Minibinder variants against a Pseudoalteromonas TlpA reductase

The target was a TlpA family protein disulfide reductase from Pseudoalteromonas. Its site combined a hydrophobic helix near the N-terminus with a tryptophan set among polar and charged residues.

Target sequence: MIKKVNHLIFASALLLNISGCSTVQADSQPPKNYETYITAGDNFKHRSFTDINGDKIELGDKRKLVILFATWCSDSQRTLQELKASPLINDPNLQIIAIGRNENNESMAKFNEEYQLPFALVSDPEREIYSQYANAGIPRLILLNERNQVVKTLIGEEPNSIDKVIWK

Starting binder, a 66-residue minibinder with two helices: QQFQFPKLPHKQREKMISMLKDMLQFLRDLLKELNASGAGKNAKKIAETQRMIKTIEAMVEALEQQ

Here is the predicted structure of the unmutated complex.
Amino acid sequence: MIKKVNHLIFASALLLNISGCSTVQADSQPPKNYETYITAGDNFKHRSFTDINGDKIELGDKRKLVILFATWCSDSQRTLQELKASPLINDPNLQIIAIGRNENNESMAKFNEEYQLPFALVSDPEREIYSQYANAGIPRLILLNERNQVVKTLIGEEPNSIDKVIWK
Amino acid sequence: QQFQFPKLPHKQREKMISMLKDMLQFLRDLLKELNASGAGKNAKKIAETQRMIKTIEAMVEALEQQ
């Protein structure tokens, strides 16, 4: 109770200060013309990652789903929960890797205490990975075939984007 | 109306991002409580909280891209 009241007071004070002269506009939202730097048929630019536990994750000869997200983003949170509840997590021919844009190992681990994701987690604290694939917009879903070629990309800003994760 | 953050010194920017993320967590916890206590009767408060979350997410995005 006391902890929540203190944070609520701080949140209210900050919002009032930021929007004190006018309603805060979300005009700094990513531009409608999101850019994606890879397209179907391209070779994926990474062959491996180091996960948040320090283990090397190599992209093998299975299909892959690579998700670029941020822990604080509600669209990312929804999409990851939908993925966790989907039959995709039980597909033995699928490798799933979730990459936290501007996240470090600590923030990713804390996020996963709540979300309990059953797949690989990779930090991208300097946005070095994300910036090779997109200019803006999360979550990004990148579908790779067995040869690490891009099949399709999706932006998960709408509910049920996982229903479109199909390698055809 | 364009919304632009002034360019902040690196440490101030990091502190503001951290504070905004803390507020996002608070607001999501509030959403959980509002839904648990009656989504229908709390519909206006839920919508307001969701709008605040979207505004703060836009702020974090803009600050991270500086």
């Amino acid at each position: 109770m006391i902890k929540k009241v203190n944070h609520l007071i701080f949140a209210s004070a900050l919002l009032l200060n930021i929007s004190g002269c006018s309603t805060v506009q979300a005009d700094s939202q990513p531009p409608k013309n999101y850019e994606t730097y890879i397209t179907a048929g391209d070779n994926f630019k990474h062959r491996s990652f180091t996960d948040i536990n320090g283990d090397k994750i190599e992209l093998g000869d299975k299909r892959k789903l690579v998700i670029l997200f941020a822990t604080w983003c509600s669209d990312s949170q929804r999409t990851l929960q939908e993925l966790k509840a989907s039959p995709l997590i039980n597909d033995p021919n699928l490798q799933i890797i979730a990459i936290g844009r501007n996240e470090n190992n600590e923030s990713m681990a804390k996020f996963n205490e709540e979300y309990q994701l059953p797949f690989a987690l990779v930090s991208d604290p300097e946005r070095e990975i994300y910036s090779q694939y997109a200019n803006a917009g999360i979550p990004r879903l990148i579908l790779l075939n067995e040869r690490n070629q891009v099949v399709k990309t999706l932006i998960g800003e709408e509910p049920n984007s996982i229903d479109k994760v199909i390698w055809k | 109306q364009q919304f632009q953050f002034p360019k902040l010194p690196h440490k101030q920017r990091e502190k503001m991002i951290s504070m905004l993320k803390d507020m996002l967590q608070f607001l999501r916890d509030l959403l959980k409580e509002l839904n648990a206590s009656g989504a229908g009767k709390n519909a206006k408060k839920i919508a307001e909280t969701q709008r605040m979350i979207k505004t703060i997410e836009a702020m974090v995005e803009a600050l991270e891209q500086q």

All structures and binding outcomes described here were computed predictions, and none was measured.

The first round changed the binder's glutamine 65 to proline in the C-terminal loop, where the glutamine had only grazed target Arg127, Asn135 and Ala136. The variant ranked far higher and became the reference, the design on which further mutations were built and judged. Pro65 only brushed target Asn102 and Arg127, but binder Gln66 gained a hydrogen bond to Arg127. Proline restricts the backbone, so it may have helped by positioning its neighbor.

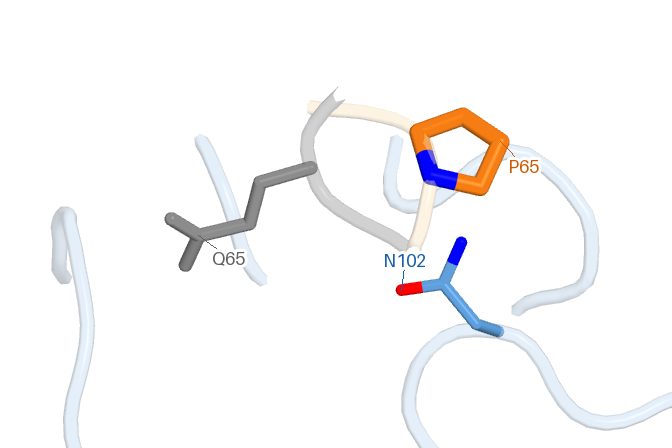
Glutamine 65 to proline near target Asn102, with the old side chain gray, the new one orange and target residues blue. These views use one predicted model apiece and draw its polar contacts as dashes; some don't hold up in repeat predictions, and the text doesn't count them.

Round two changed proline 65 to alanine, replacing the ring that lay lightly against target Asn102 and Arg127. This design ranked lower. Ala65 grazed only Arg127, and the Gln66 hydrogen bond disappeared. Neither alanine nor glutamine supported that bond, which suggested a role for proline's rigidity.

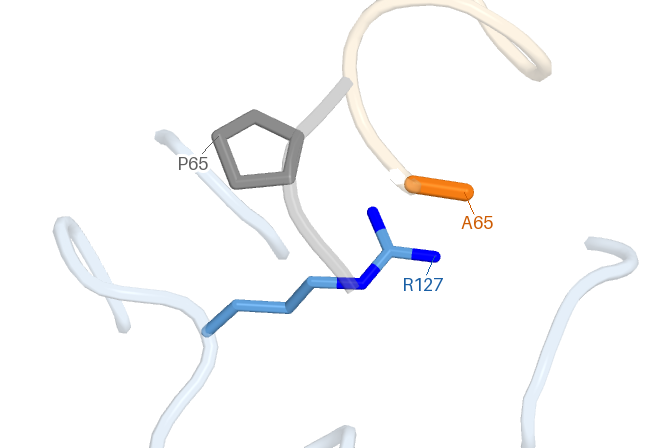
Proline 65 to alanine, with target Arg127.

In round three, the mutation was glutamate 61 to isoleucine, at a second-helix position that formed a salt bridge with target Arg101. By the model, binding became far less likely. Ile61 rested against target Trp72, but the binder shifted, separating its Met59 from target Leu15 and breaking the Gln66 hydrogen bond. Hydrophobic contact apparently could not replace the charge pair.

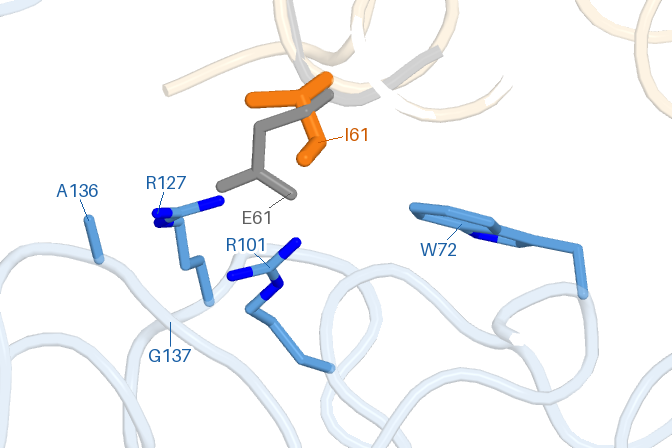
Glutamate 61 to isoleucine among target Trp72, Arg101 and Arg127.

Round four changed the same partner of target Arg101, glutamate 61, to arginine. The variant ranked far lower than the reference. It could not be placed reliably on the target, so its contacts were unknown, though repulsion from Arg101 was plausible. Both replacements pointed to a need for negative charge here.

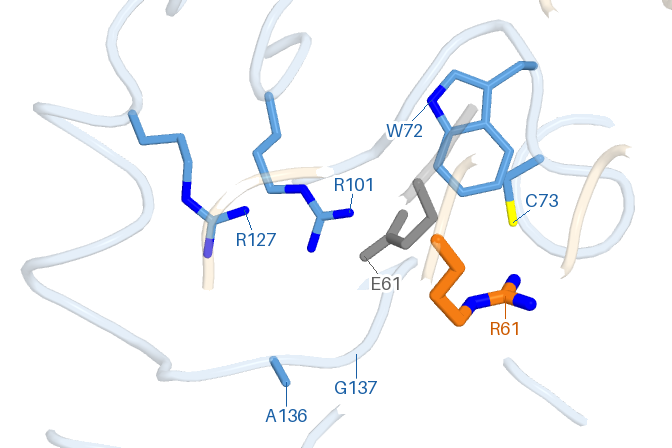
Glutamate 61 to arginine, with target Trp72, Arg101 and Arg127.

Round five took glutamate 57 to aspartate in the second helix. The glutamate lay against target Trp72 and hydrogen bonded to both the backbone and side chain of Ser74. The result ranked far lower. Asp57 kept those interactions, but amid other rearrangements binder Lys54 came close to the like-charged target Arg78, and Met52 replaced Met59 against target Leu15. The shorter side chain may have reached Ser74 only at a cost to the surrounding fit.

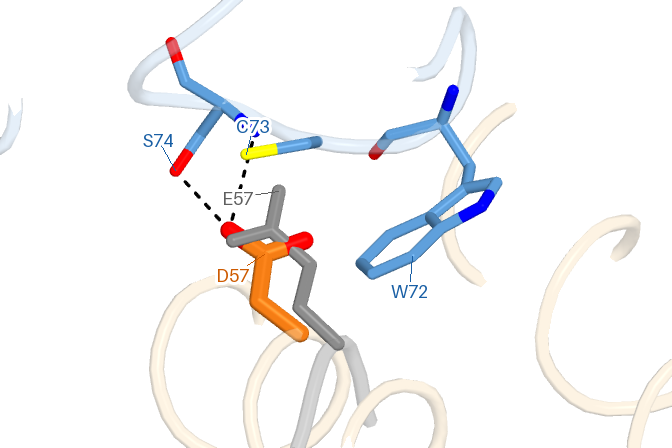
Glutamate 57 to aspartate beside target Trp72, Cys73 and Ser74.

Round six changed glutamine 4 to histidine, at an N-terminal loop position without lasting target contact. The ranking hardly moved. Histidine found no steady partner either, which probably explained the tolerance.

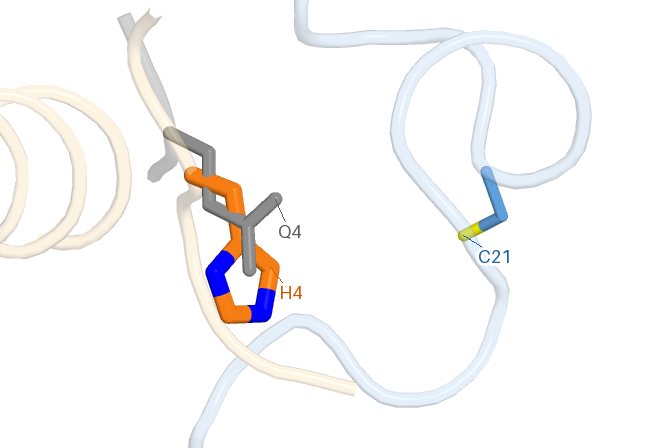
Glutamine 4 to histidine, with target Cys21.

In the same loop, round seven changed glutamine 1 to leucine, replacing a residue that skimmed target Ser22, Gln29 and Pro30. The model found binding about as likely as before. Leu1 made no persistent contact, so those light touches seemed dispensable.

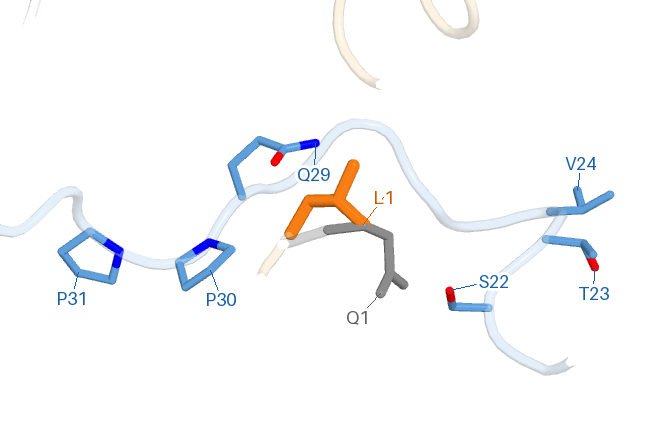
Glutamine 1 to leucine, with target Ser22, Gln29 and Pro30.

Round eight changed arginine 28 to histidine in the first helix. The arginine hydrogen bonded to the target's Trp72 backbone, Ser74 and Gln77, and also leaned on Gln77. The design ranked higher and became the reference, carrying Pro65 with it. His28 hydrogen bonded to target Tyr115, while binder Asp29 approached the like-charged target Glu114. A compact polar ring may have fitted more easily, but the contacts alone did not explain the gain.

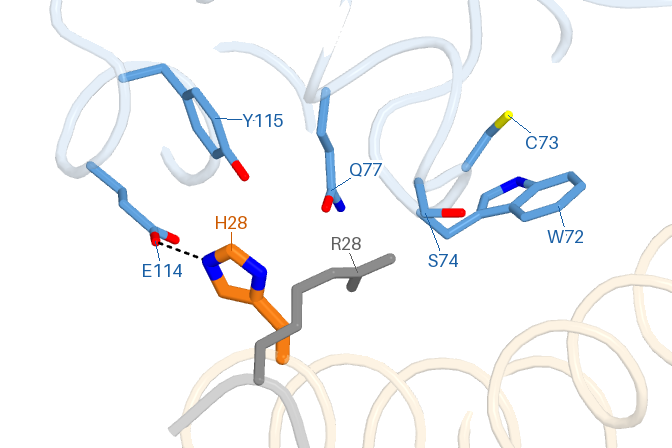
Arginine 28 to histidine among target Trp72, Ser74, Gln77, Glu114 and Tyr115.

Round nine took glutamate 64 to glutamine in the C-terminal loop. The glutamate formed a salt bridge with target Arg101, hydrogen bonded to Trp72, and touched both Trp72 and Asn102. The variant ranked about level with the reference. Gln64 retained only the Asn102 contact, a loss perhaps tolerated because binder Glu61 still paired with Arg101.

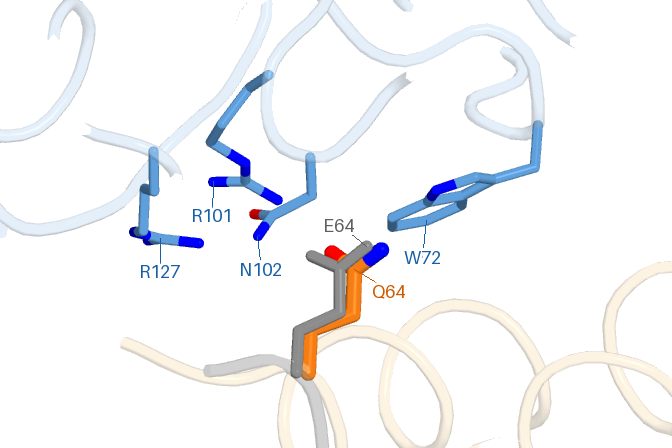
Glutamate 64 to glutamine, with target Trp72, Arg101, Asn102 and Arg127.

Round ten changed methionine 52 to alanine, where the second helix met target Leu15. Binding was about equally likely, by the model. Alanine no longer reached the target, suggesting that this contact was a minor part of the hydrophobic patch.

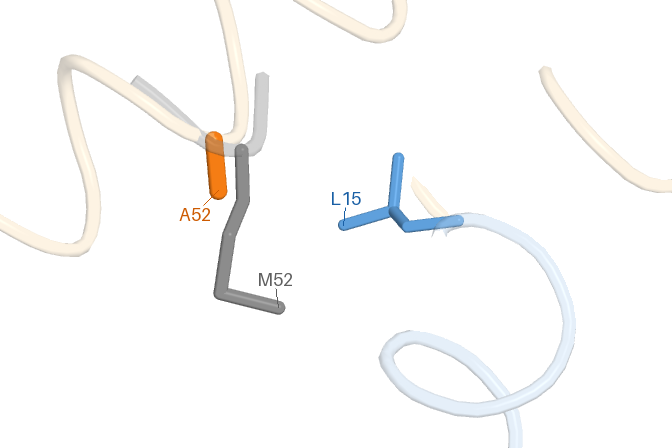
Methionine 52 to alanine opposite target Leu15.

Next along that helix, round eleven changed isoleucine 53 to glutamine. The isoleucine had made only glancing contact with target Ser74. This variant ranked higher and became the reference, keeping His28 and Pro65. Gln53 settled against Ser74, binder Asp29 was no longer close to target Glu114, and binder Glu64 stopped resting on Trp72. A polar amide probably suited the serine's surroundings better, and reduced repulsion may also have helped.

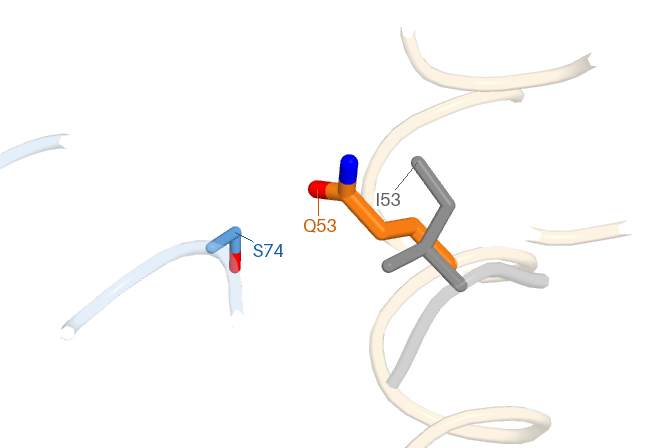
Isoleucine 53 to glutamine beside target Ser74.

Round twelve changed methionine 19 to asparagine, at a first-helix position with no stable target contact. The ranking was essentially unchanged. Asn19 also stayed free, and binder Glu57 lost a contact with target Cys73 at no apparent cost.

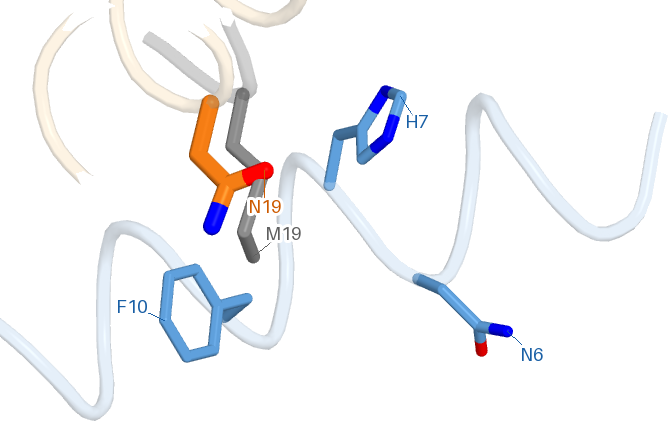
Methionine 19 to asparagine, with target Asn6, His7 and Phe10.

In round thirteen, lysine 32 to leucine replaced a first-helix residue that formed a salt bridge with target Glu114. The design ranked about the same. Leu32 scarcely reached Glu114, while binder Phe5 gained contact with target Ile18. Either the bridge contributed little or the new contact offset its loss.

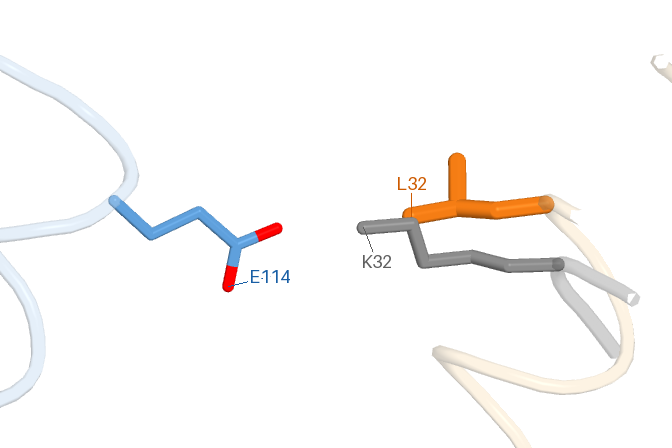
Lysine 32 to leucine beside target Glu114.

Round fourteen changed methionine 19, still without a steady partner, to phenylalanine. The model rated it about as likely to bind as the reference. The ring lay against target His7 and Phe10, and the binder shifted position, which may have canceled any benefit from the added contact.

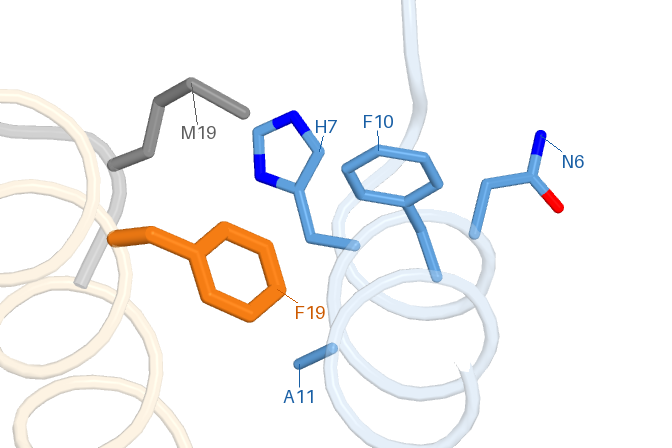
Methionine 19 to phenylalanine, with target Asn6, His7, Phe10 and Ala11.

Round fifteen repeated glutamate 64 to glutamine on the newer reference, where the glutamate formed salt bridges with target Arg101 and Arg127 and touched Asn102. The ranking stayed about level. Gln64 kept only the Asn102 contact, again suggesting that charge here was optional.

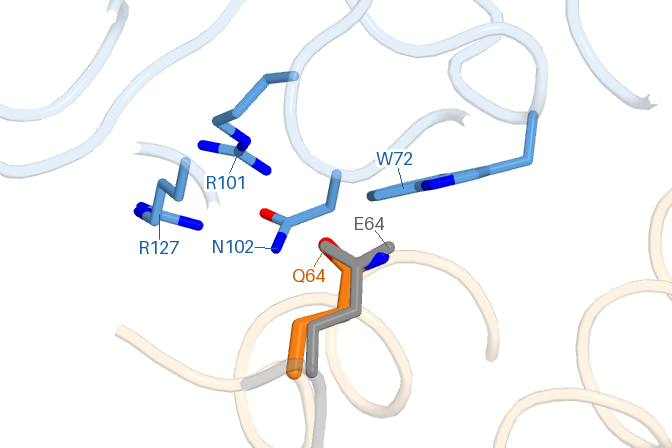
Glutamate 64 to glutamine among target Trp72, Arg101, Asn102 and Arg127.

Round sixteen changed valine 60 to glutamate, where the second helix sat against target Trp72. The variant was less likely to bind, by the model. Glu60 still touched the tryptophan, and binder Glu64 now did too. The likely cost was partly burying a charge where a small hydrophobic side chain had been.

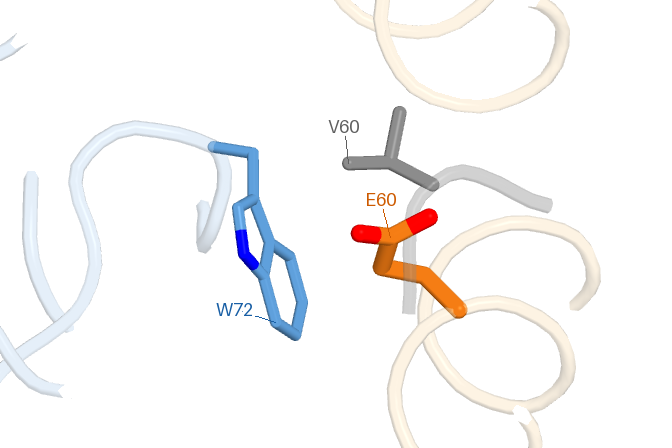
Valine 60 to glutamate against target Trp72.

The best design overall was the reference from round eleven, combining arginine 28 to histidine, isoleucine 53 to glutamine and glutamine 65 to proline. It ranked far higher than the start, and its interface was predicted with confidence.

Final sequence: QQFQFPKLPHKQREKMISMLKDMLQFLHDLLKELNASGAGKNAKKIAETQRMQKTIEAMVEALEPQ

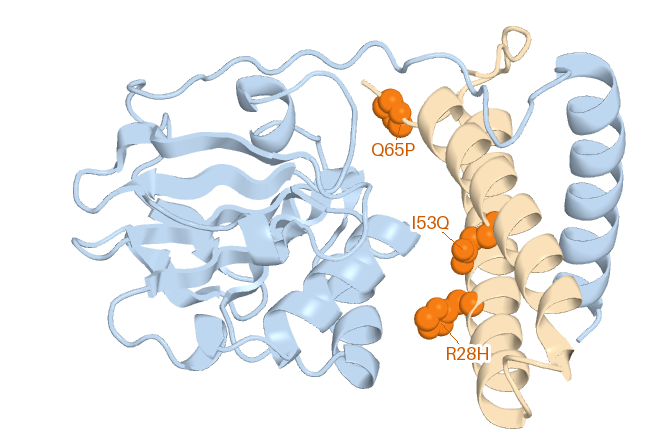
The whole final complex, with the target pale blue, the binder pale orange and side chains that differ from the start as orange spheres.

The predictions favored a binder with glutamate at 57 to reach target Ser74, glutamate at 61 to pair with target Arg101, and hydrophobic valine at 60 against target Trp72. They also favored proline at 65, polar glutamine at 53, and histidine at 28, which hydrogen bonded to target Gln77 and Glu114 in the final model. Binder Lys21 and Leu24 helped cover Trp72, while Met23, Phe26, Ile56 and Met59 met the target's hydrophobic helix, although none of these was varied. Binder positions 1, 4, 19, 32, 52 and 64 tolerated the replacements tried. The changes to avoid, by the model, were shortening Glu57, putting a hydrophobic or positive residue at 61, placing an acid at 60, and giving up Pro65.